# Reading a Nanobody Interface on a Helical, Acidic Surface

## The surface the binder covers

The target was a DUF721 domain-containing protein from Candidatus Curtissbacteria. The nanobody covered a patch of helix surface interrupted by a short loop. The patch mixed acidic side chains with nonpolar and aromatic ones, so it offered both charge and grease. Structures and the direction of every binding change came from computation alone, and no measurement confirmed them.

Target: MFTRIGSILKTTPGGRRNSGSFLALQVRQAAKGILDKILNDYPEDFAKKVKVKTFKGGVLTVVAPQLMSAELHMRSSGLKKDINKVLGNKLVNGIRFKSS

Starting nanobody: QVQLQESGGGLVQAGGSLRLSCKASGILVSSQLTTWYRQAPGKERELVALIQRSGLPLTVDSVKGRFTISRDNVQNTVYLEMNNLKPEDTAVYYCNARRGRRSPAYWGQGTQVTVSS

A model of the two together, with the target as the first chain:
Amino acid sequence: MFTRIGSILKTTPGGRRNSGSFLALQVRQAAKGILDKILNDYPEDFAKKVKVKTFKGGVLTVVAPQLMSAELHMRSSGLKKDINKVLGNKLVNGIRFKSS
Amino acid sequence: QVQLQESGGGLVQAGGSLRLSCKASGILVSSQLTTWYRQAPGKERELVALIQRSGLPLTVDSVKGRFTISRDNVQNTVYLEMNNLKPEDTAVYYCNARRGRRSPAYWGQGTQVTVSS
């Protein structure tokens, strides 16, 4: 359960720094899984250029080719909701898309 | 057997128009990611337009405003409407279909487009 993952992170030795880094990694991994469904509708040459870059301050940053920009912006709210559902908590408050 | 057949190519003067067709058999275009590529002599094959399974059409910047991809599910055909053609659009145009980026791809044999000045 993703709630358990959050609890595990809080109890990990090394505390605050390790919890923050591990949480960001878990959020980015969940985002990659959700984005993969959208990427199935693009040729591999474009899909492979999509990178989940950072998660900071509740904001997930994703880099993608400009061709994909309109669809990704349109889907932003749904992506956020799906990522948070996989995580079991409302951790992602926004998604920022940057052109590669 | 799955087959894609391109048609509609030919010789056209610069500024002219052509409509390419990609007629499918053995698959339904409504269930496919369909992409038009082109390849000029001595160059790598490049994407020009795609239409997603949802029907969302996308074009690359170099042909945006000039090329339009569309799909007719009744005729089981995907079209590439090319307007204001330029000599640099000269290439063999191929359609490509697949259910998703990880699924096997089907290719047509291509249709030649030649734009003269």

Numbering ran sequentially along each chain, not by an antibody scheme. In the starting model, binder L33, L47, L50 and L58 lay around the target's Y42–P43 loop and its neighbours F46 and L67. Binder R53 formed a salt bridge with target D41, R102 with D36, and R101 with both D36 and E44. Binder Q52 hydrogen-bonded to target D41 and E71. This design was the first incumbent.

## The Y42–P43 loop and its acidic rim

The first variant, L50K/R102F, was predicted to weaken binding greatly, and the incumbent stayed. L50 had rested on target P43, and R102 had paired with D36. The new contacts could not be read reliably. One likely factor was lysine's charge, poorly suited to a spot where leucine had met proline.

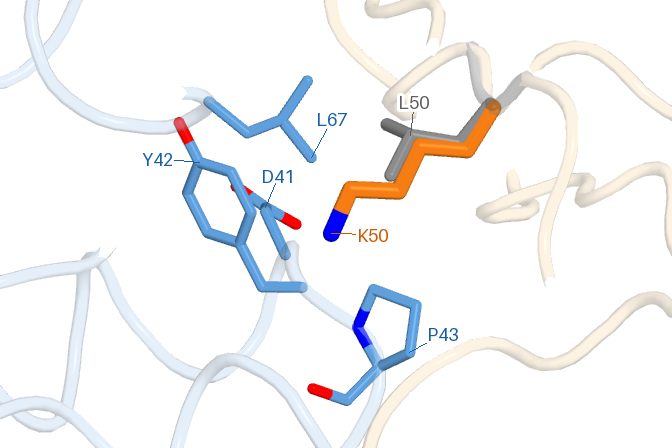
L50K laid onto the earlier design's pose, with the old side chain gray, the new one orange and target residues D41, Y42, P43 and L67 blue. Only one of the repeated predictions is pictured each time, with dashes for its possible hydrogen bonds; the text goes by what most predictions agree on, which may be fewer bonds.

T35S/L50I/R101Y came next and was predicted to impair binding, so it was not kept. T35 had only grazed target P43, whereas R101 had bridged D36 and E44 and lain along L39, N40 and A47. The model gave no dependable new contacts. Uncharged tyrosine could not have replaced those salt bridges, which may have contributed.

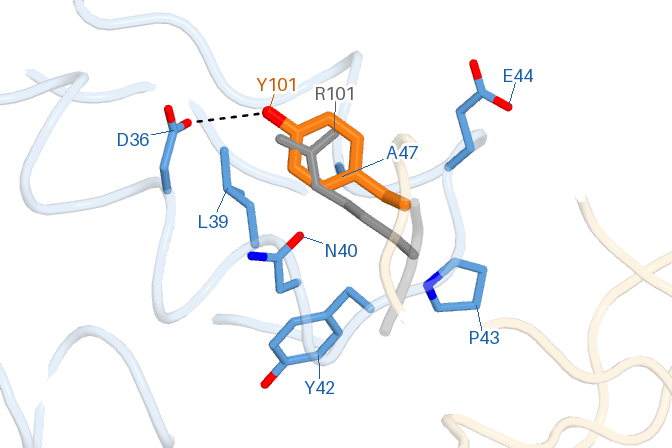
R101Y beside target residues D36, L39, N40, Y42, P43, E44 and A47.

L33F/Q52G/R53L was predicted to destabilize the complex by a large margin, and the incumbent remained. L33 had sat against target D41, Y42 and P43, while R53 had paired with D41. The replacements' positions were uncertain. Glycine has no side chain with which to renew Q52's hydrogen bonds to D41 and E71, a plausible part of the loss.

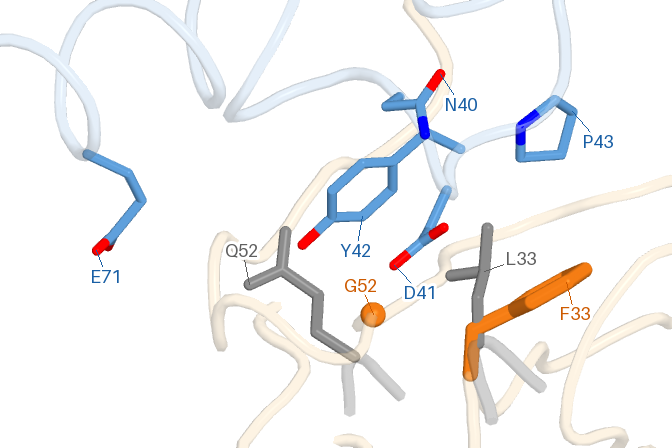
L33F and Q52G near target residues N40, D41, Y42, P43 and E71.

With L50I/T59M/R101V, the complex was predicted to bind more weakly, and the mutations were dropped. T59 had made only slight contact with target L67; L50 and R101 had done more, at P43 and along the acidic helix. No new arrangement could be trusted. Valine's lack of charge at 101 probably mattered, but the three changes were never separated.

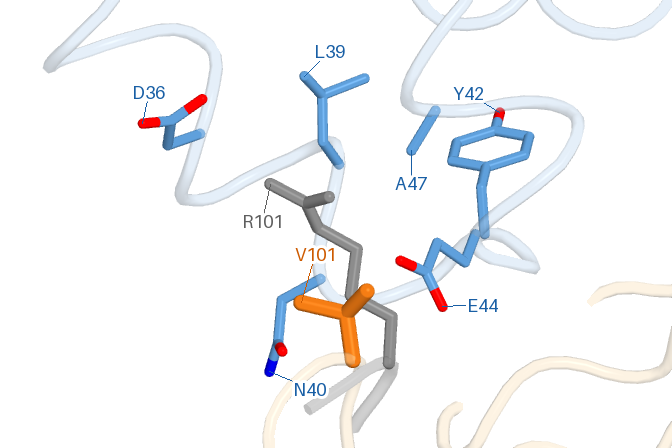
R101V facing target residues D36, L39, N40, Y42, E44 and A47.

L33R/L58F/R102K carried a large predicted loss and left the incumbent in place. R102K preserved the positive charge that had met target D36, and L58F preserved nonpolar character near Y42 and L67. Contacts after the change were unclear. Arginine at 33 may have been the poorer match, since it put a charge where leucine had covered Y42 and P43.

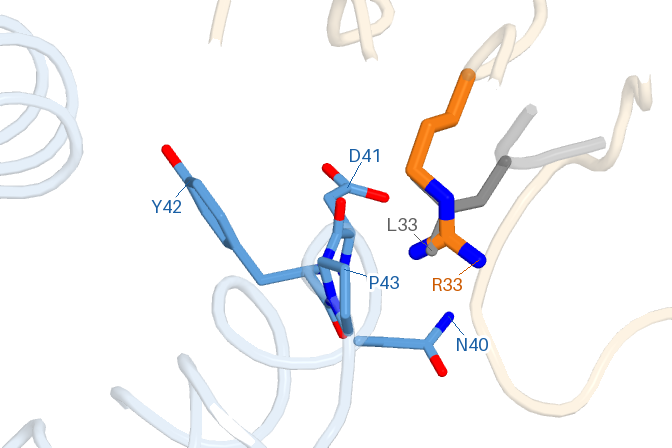
L33R with target residues N40, D41, Y42 and P43.

## Q52 and the edges of CDR3

Q52T/A105D was predicted to impair binding severely, and neither mutation was carried forward. A105 had no steady contact with the target, but Q52's side chain had hydrogen-bonded to the backbone of D41 and to E71. The new contacts were unresolved. Threonine is shorter than glutamine and may not have reached both partners, though A105D could also have contributed.

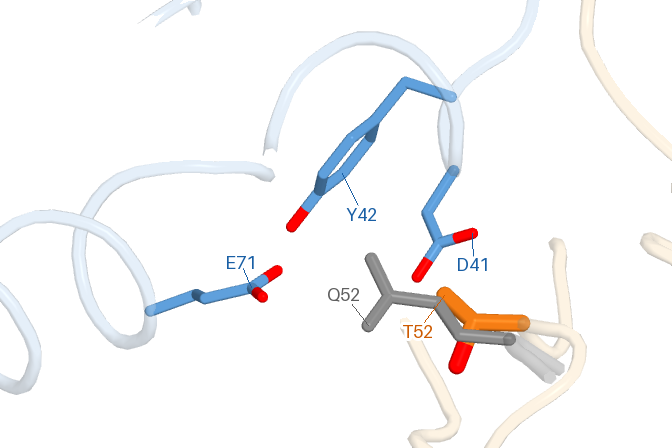
Q52T near target residues D41, Y42 and E71.

R53V/L58W/R102N was also predicted to bind far more weakly, so the incumbent stood. R53 and R102 had paired with target D41 and D36, and L58 had covered Y42 and L67. The resulting interface was too uncertain to describe. Valine could not have kept the charge pairing with D41, which offers a partial explanation.

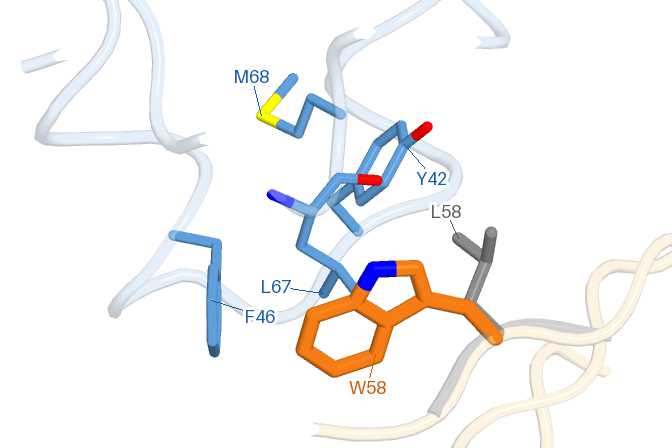
L58W laid onto the earlier design's pose, with target residues Y42, F46, L67 and M68.

L50V/G100H/R101I brought another large predicted loss and was set aside. G100 had merely brushed target N40, while R101 had held D36 and E44. What the new residues touched could not be established. Isoleucine is nonpolar and could not have answered those two acids, a likely but unisolated cause.

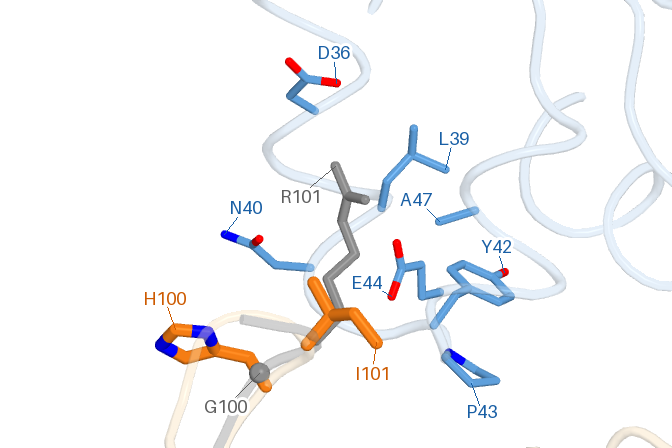
R101I and G100H beside target residues D36, L39, N40, Y42, P43, E44 and A47.

T35I/R98Q/G100N was predicted to improve binding; all three mutations were carried forward into a new incumbent. I35 now lay firmly against target P43, Q98 came near the same proline, and N100 settled on N40. Binder R102 also gained a hydrogen bond to N40, while R101 reached P43 but lost a hydrogen bond from its backbone to N40. Isoleucine's larger nonpolar surface may have helped, although the trio was tested only together.

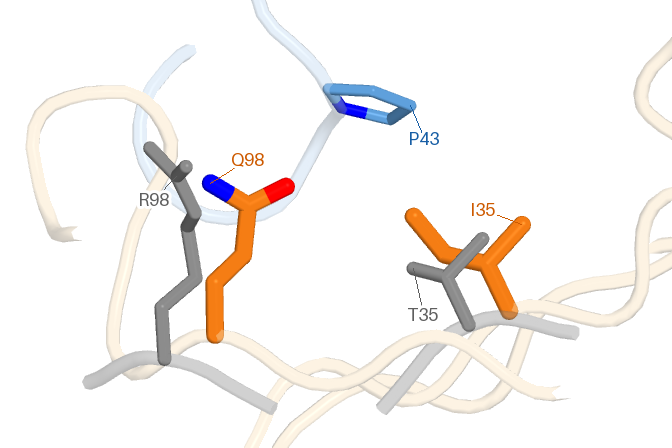
T35I and R98Q around target residue P43.

## The CDR3 arginines and the acidic helix

On this incumbent, L50Y/R101L was predicted to weaken binding greatly and was rejected. L50 had been resting on target Y42; Y50 instead met P43 and F46. L101 kept the backbone pairing with N40 but lost the salt bridges to D36 and E44. Binder Y37 gained a hydrogen bond to D45, while Q52 lost its bond to E71. The missing charge at 101 was the clearest candidate for the loss.

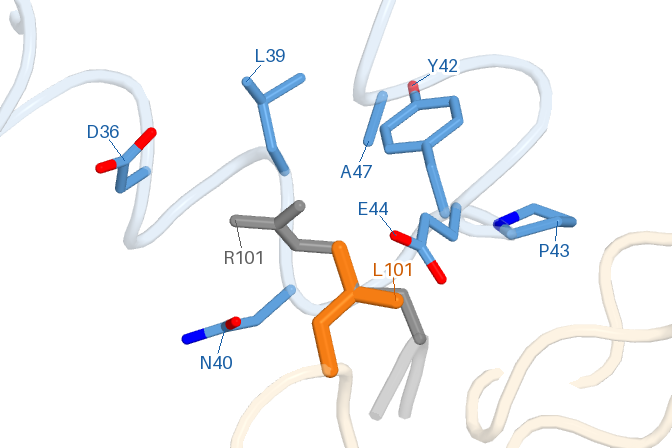
R101L facing target residues D36, L39, N40, Y42, P43, E44 and A47.

L33V/R101K/R102T was predicted to destabilize the complex strongly, and the incumbent did not change. R101K kept a positive charge near target D36 and E44, but R102T removed the one that had paired with D36. The model did not settle on readable contacts. Valine's smaller nonpolar surface may have left Y42 and P43 less well covered, though no single mutation could be blamed.

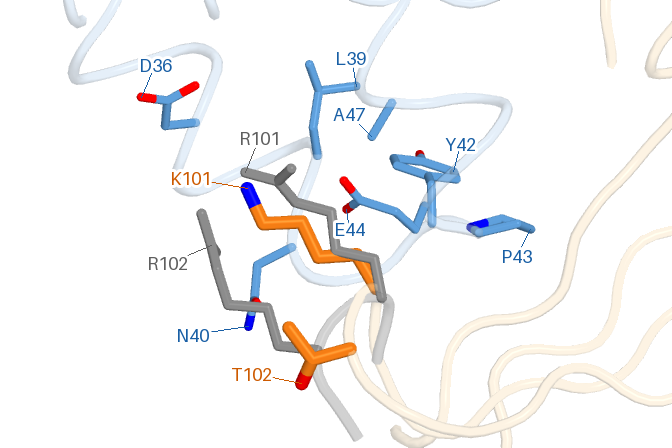
R101K and R102T near target residues D36, L39, N40, Y42, P43, E44 and A47.

R102Y/S103G/P104E was predicted to strengthen binding, and the three mutations joined the incumbent. Y102 gave up the salt bridge with target D36 and the hydrogen bond to N40, touching only the edges of N40 and E44. Neither G103 nor E104 had steady target contact. Binder R101 also lost its contacts with L39 and P43, while D61 gained one with Q66. These contacts did not explain the gain.

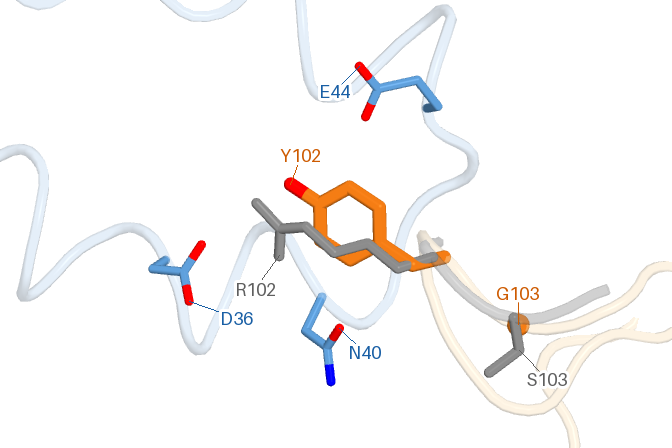
R102Y and S103G beside target residues D36, N40 and E44.

## CDR1, CDR2 and the L67 patch

I35M/L58F/Y102H was predicted to bind much more weakly and was discarded. M35 still covered target P43, and F58 still covered Y42 and L67, so the direct replacements looked conservative. Around them, binder L50 moved from Y42 to P43, L47 left L67, and Q52 lost its hydrogen bond to E71. That lost polar contact may have been part of the cost.

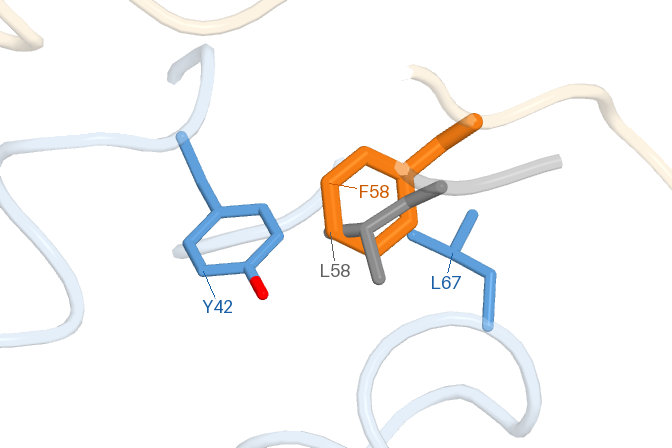
L58F with target residues Y42 and L67.

L33N/R53A/Y102T produced a large predicted loss, and the incumbent was retained. L33 had rested on target D41 and Y42, R53 had bridged D41, and Y102 had lightly met N40 and E44. The new contacts remained uncertain. Alanine carries no charge to pair with D41, a reasonable contributor alongside the other two changes.

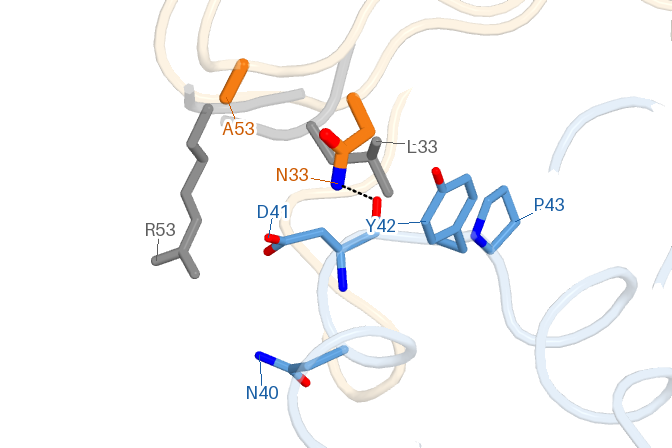
L33N and R53A near target residues N40, D41, Y42 and P43.

L58A/T59Y was predicted to stabilize the complex, and both mutations were carried forward. A58 kept contact with target L67 but released Y42, while Y59 still only skimmed L67. Binder Q52 lost its hydrogen bond to the backbone of D41. On contacts alone, the interface had shrunk, so the predicted gain was left unexplained.

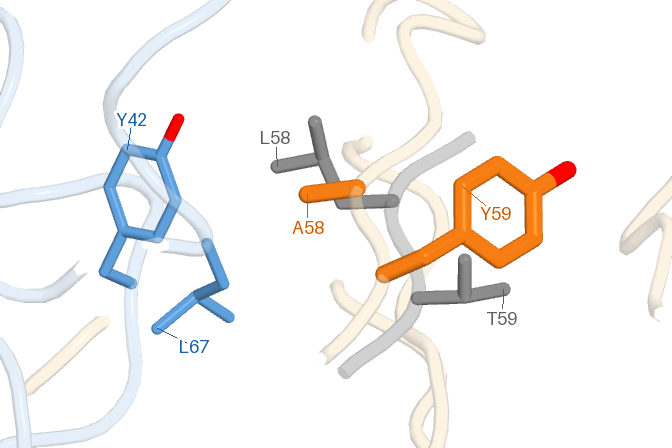
L58A and T59Y around target residues Y42 and L67.

R53F/A58G/Y59T was predicted to impair binding greatly, leaving the incumbent unchanged. R53 had still been paired with target D41, and A58 had rested on L67. The replacements' contacts were not dependable. Phenylalanine could not have supplied the positive charge facing D41, which may account for some of the loss.

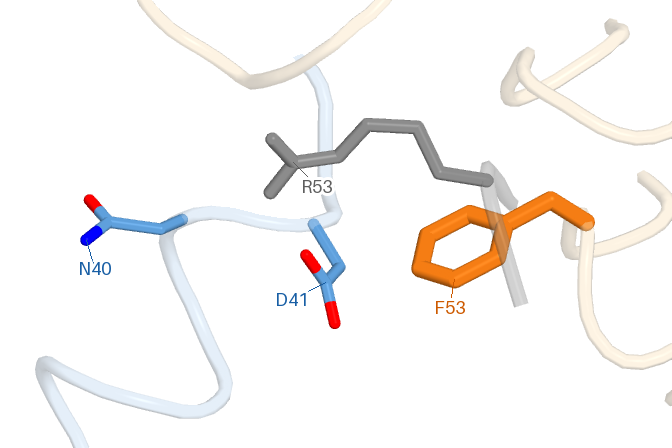
R53F beside target residues N40 and D41.

L50F/A58G/R101E was likewise predicted to bind far more weakly and was not adopted. L50 had covered target Y42 and L67, and R101 had bridged E44 while lying against N40 and A47. No reliable new contacts emerged. Glutamate's negative charge would probably have been repelled by E44, though the other mutations may also have hurt.

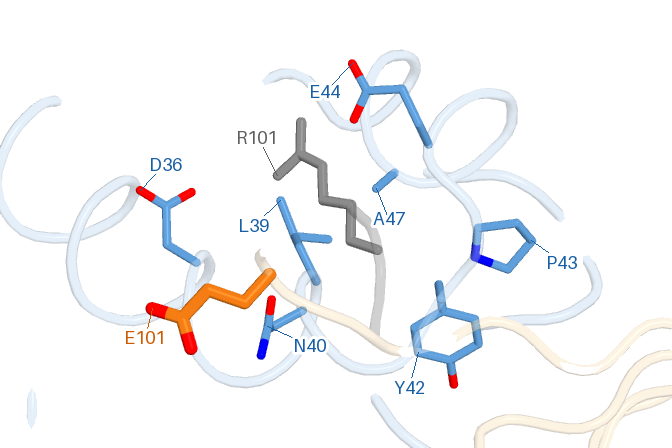
R101E laid onto the earlier design's pose, with target residues D36, L39, N40, Y42, P43, E44 and A47.

## The assembled interface

The best design was therefore the incumbent carrying T35I, L58A, T59Y, R98Q, G100N, R102Y, S103G and P104E. It was predicted to bind far more tightly than the starting nanobody, with moderate confidence in its modelled interface.

Final nanobody: QVQLQESGGGLVQAGGSLRLSCKASGILVSSQLTIWYRQAPGKERELVALIQRSGLPAYVDSVKGRFTISRDNVQNTVYLEMNNLKPEDTAVYYCNAQRNRYGEAYWGQGTQVTVSS

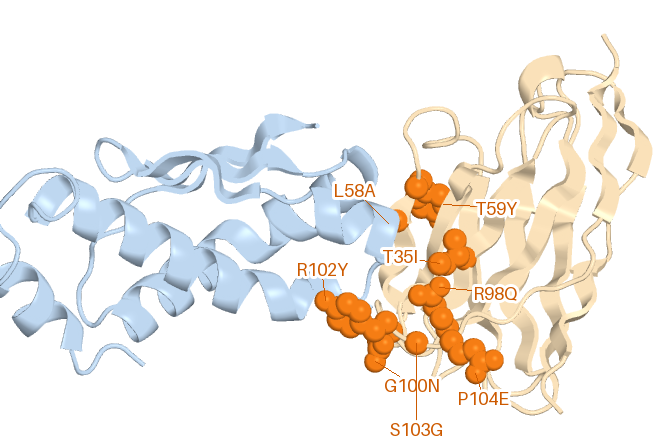
The whole final complex, with the target pale blue, the binder pale orange and the side chains that differ from the start shown as orange spheres.

## What this target wants from a binder

The predictions favored a nonpolar core bordered by positive charge. Binder L33, I35, L47 and L50 covered the target's Y42–P43 loop, F46 and L67. Leucine was the safest choice at 33 and 50: every variant that changed either one was predicted to lose, even when the replacement was nonpolar, though always alongside other mutations.

Arginine was favored at 53, facing target D41, and at 101, facing E44. Uncharged replacements at both positions, and lysine or glutamate at 101, appeared only in losing combinations. Glutamine at 52 was similarly favored for its polar links to the target, including E71.

Elsewhere, size and charge were less reliable guides. Alanine at 58 belonged to a predicted gain, while phenylalanine, tryptophan and glycine there appeared only in losses. Tyrosine at 102 arrived with a gain despite giving up a salt bridge, so a positive charge there was not essential. N100 also came with a gain and met target N40, but its own share was unknown. The predictions thus advised against disturbing L33, L50, Q52, R53 or R101, and against judging a mutation by its number of contacts alone.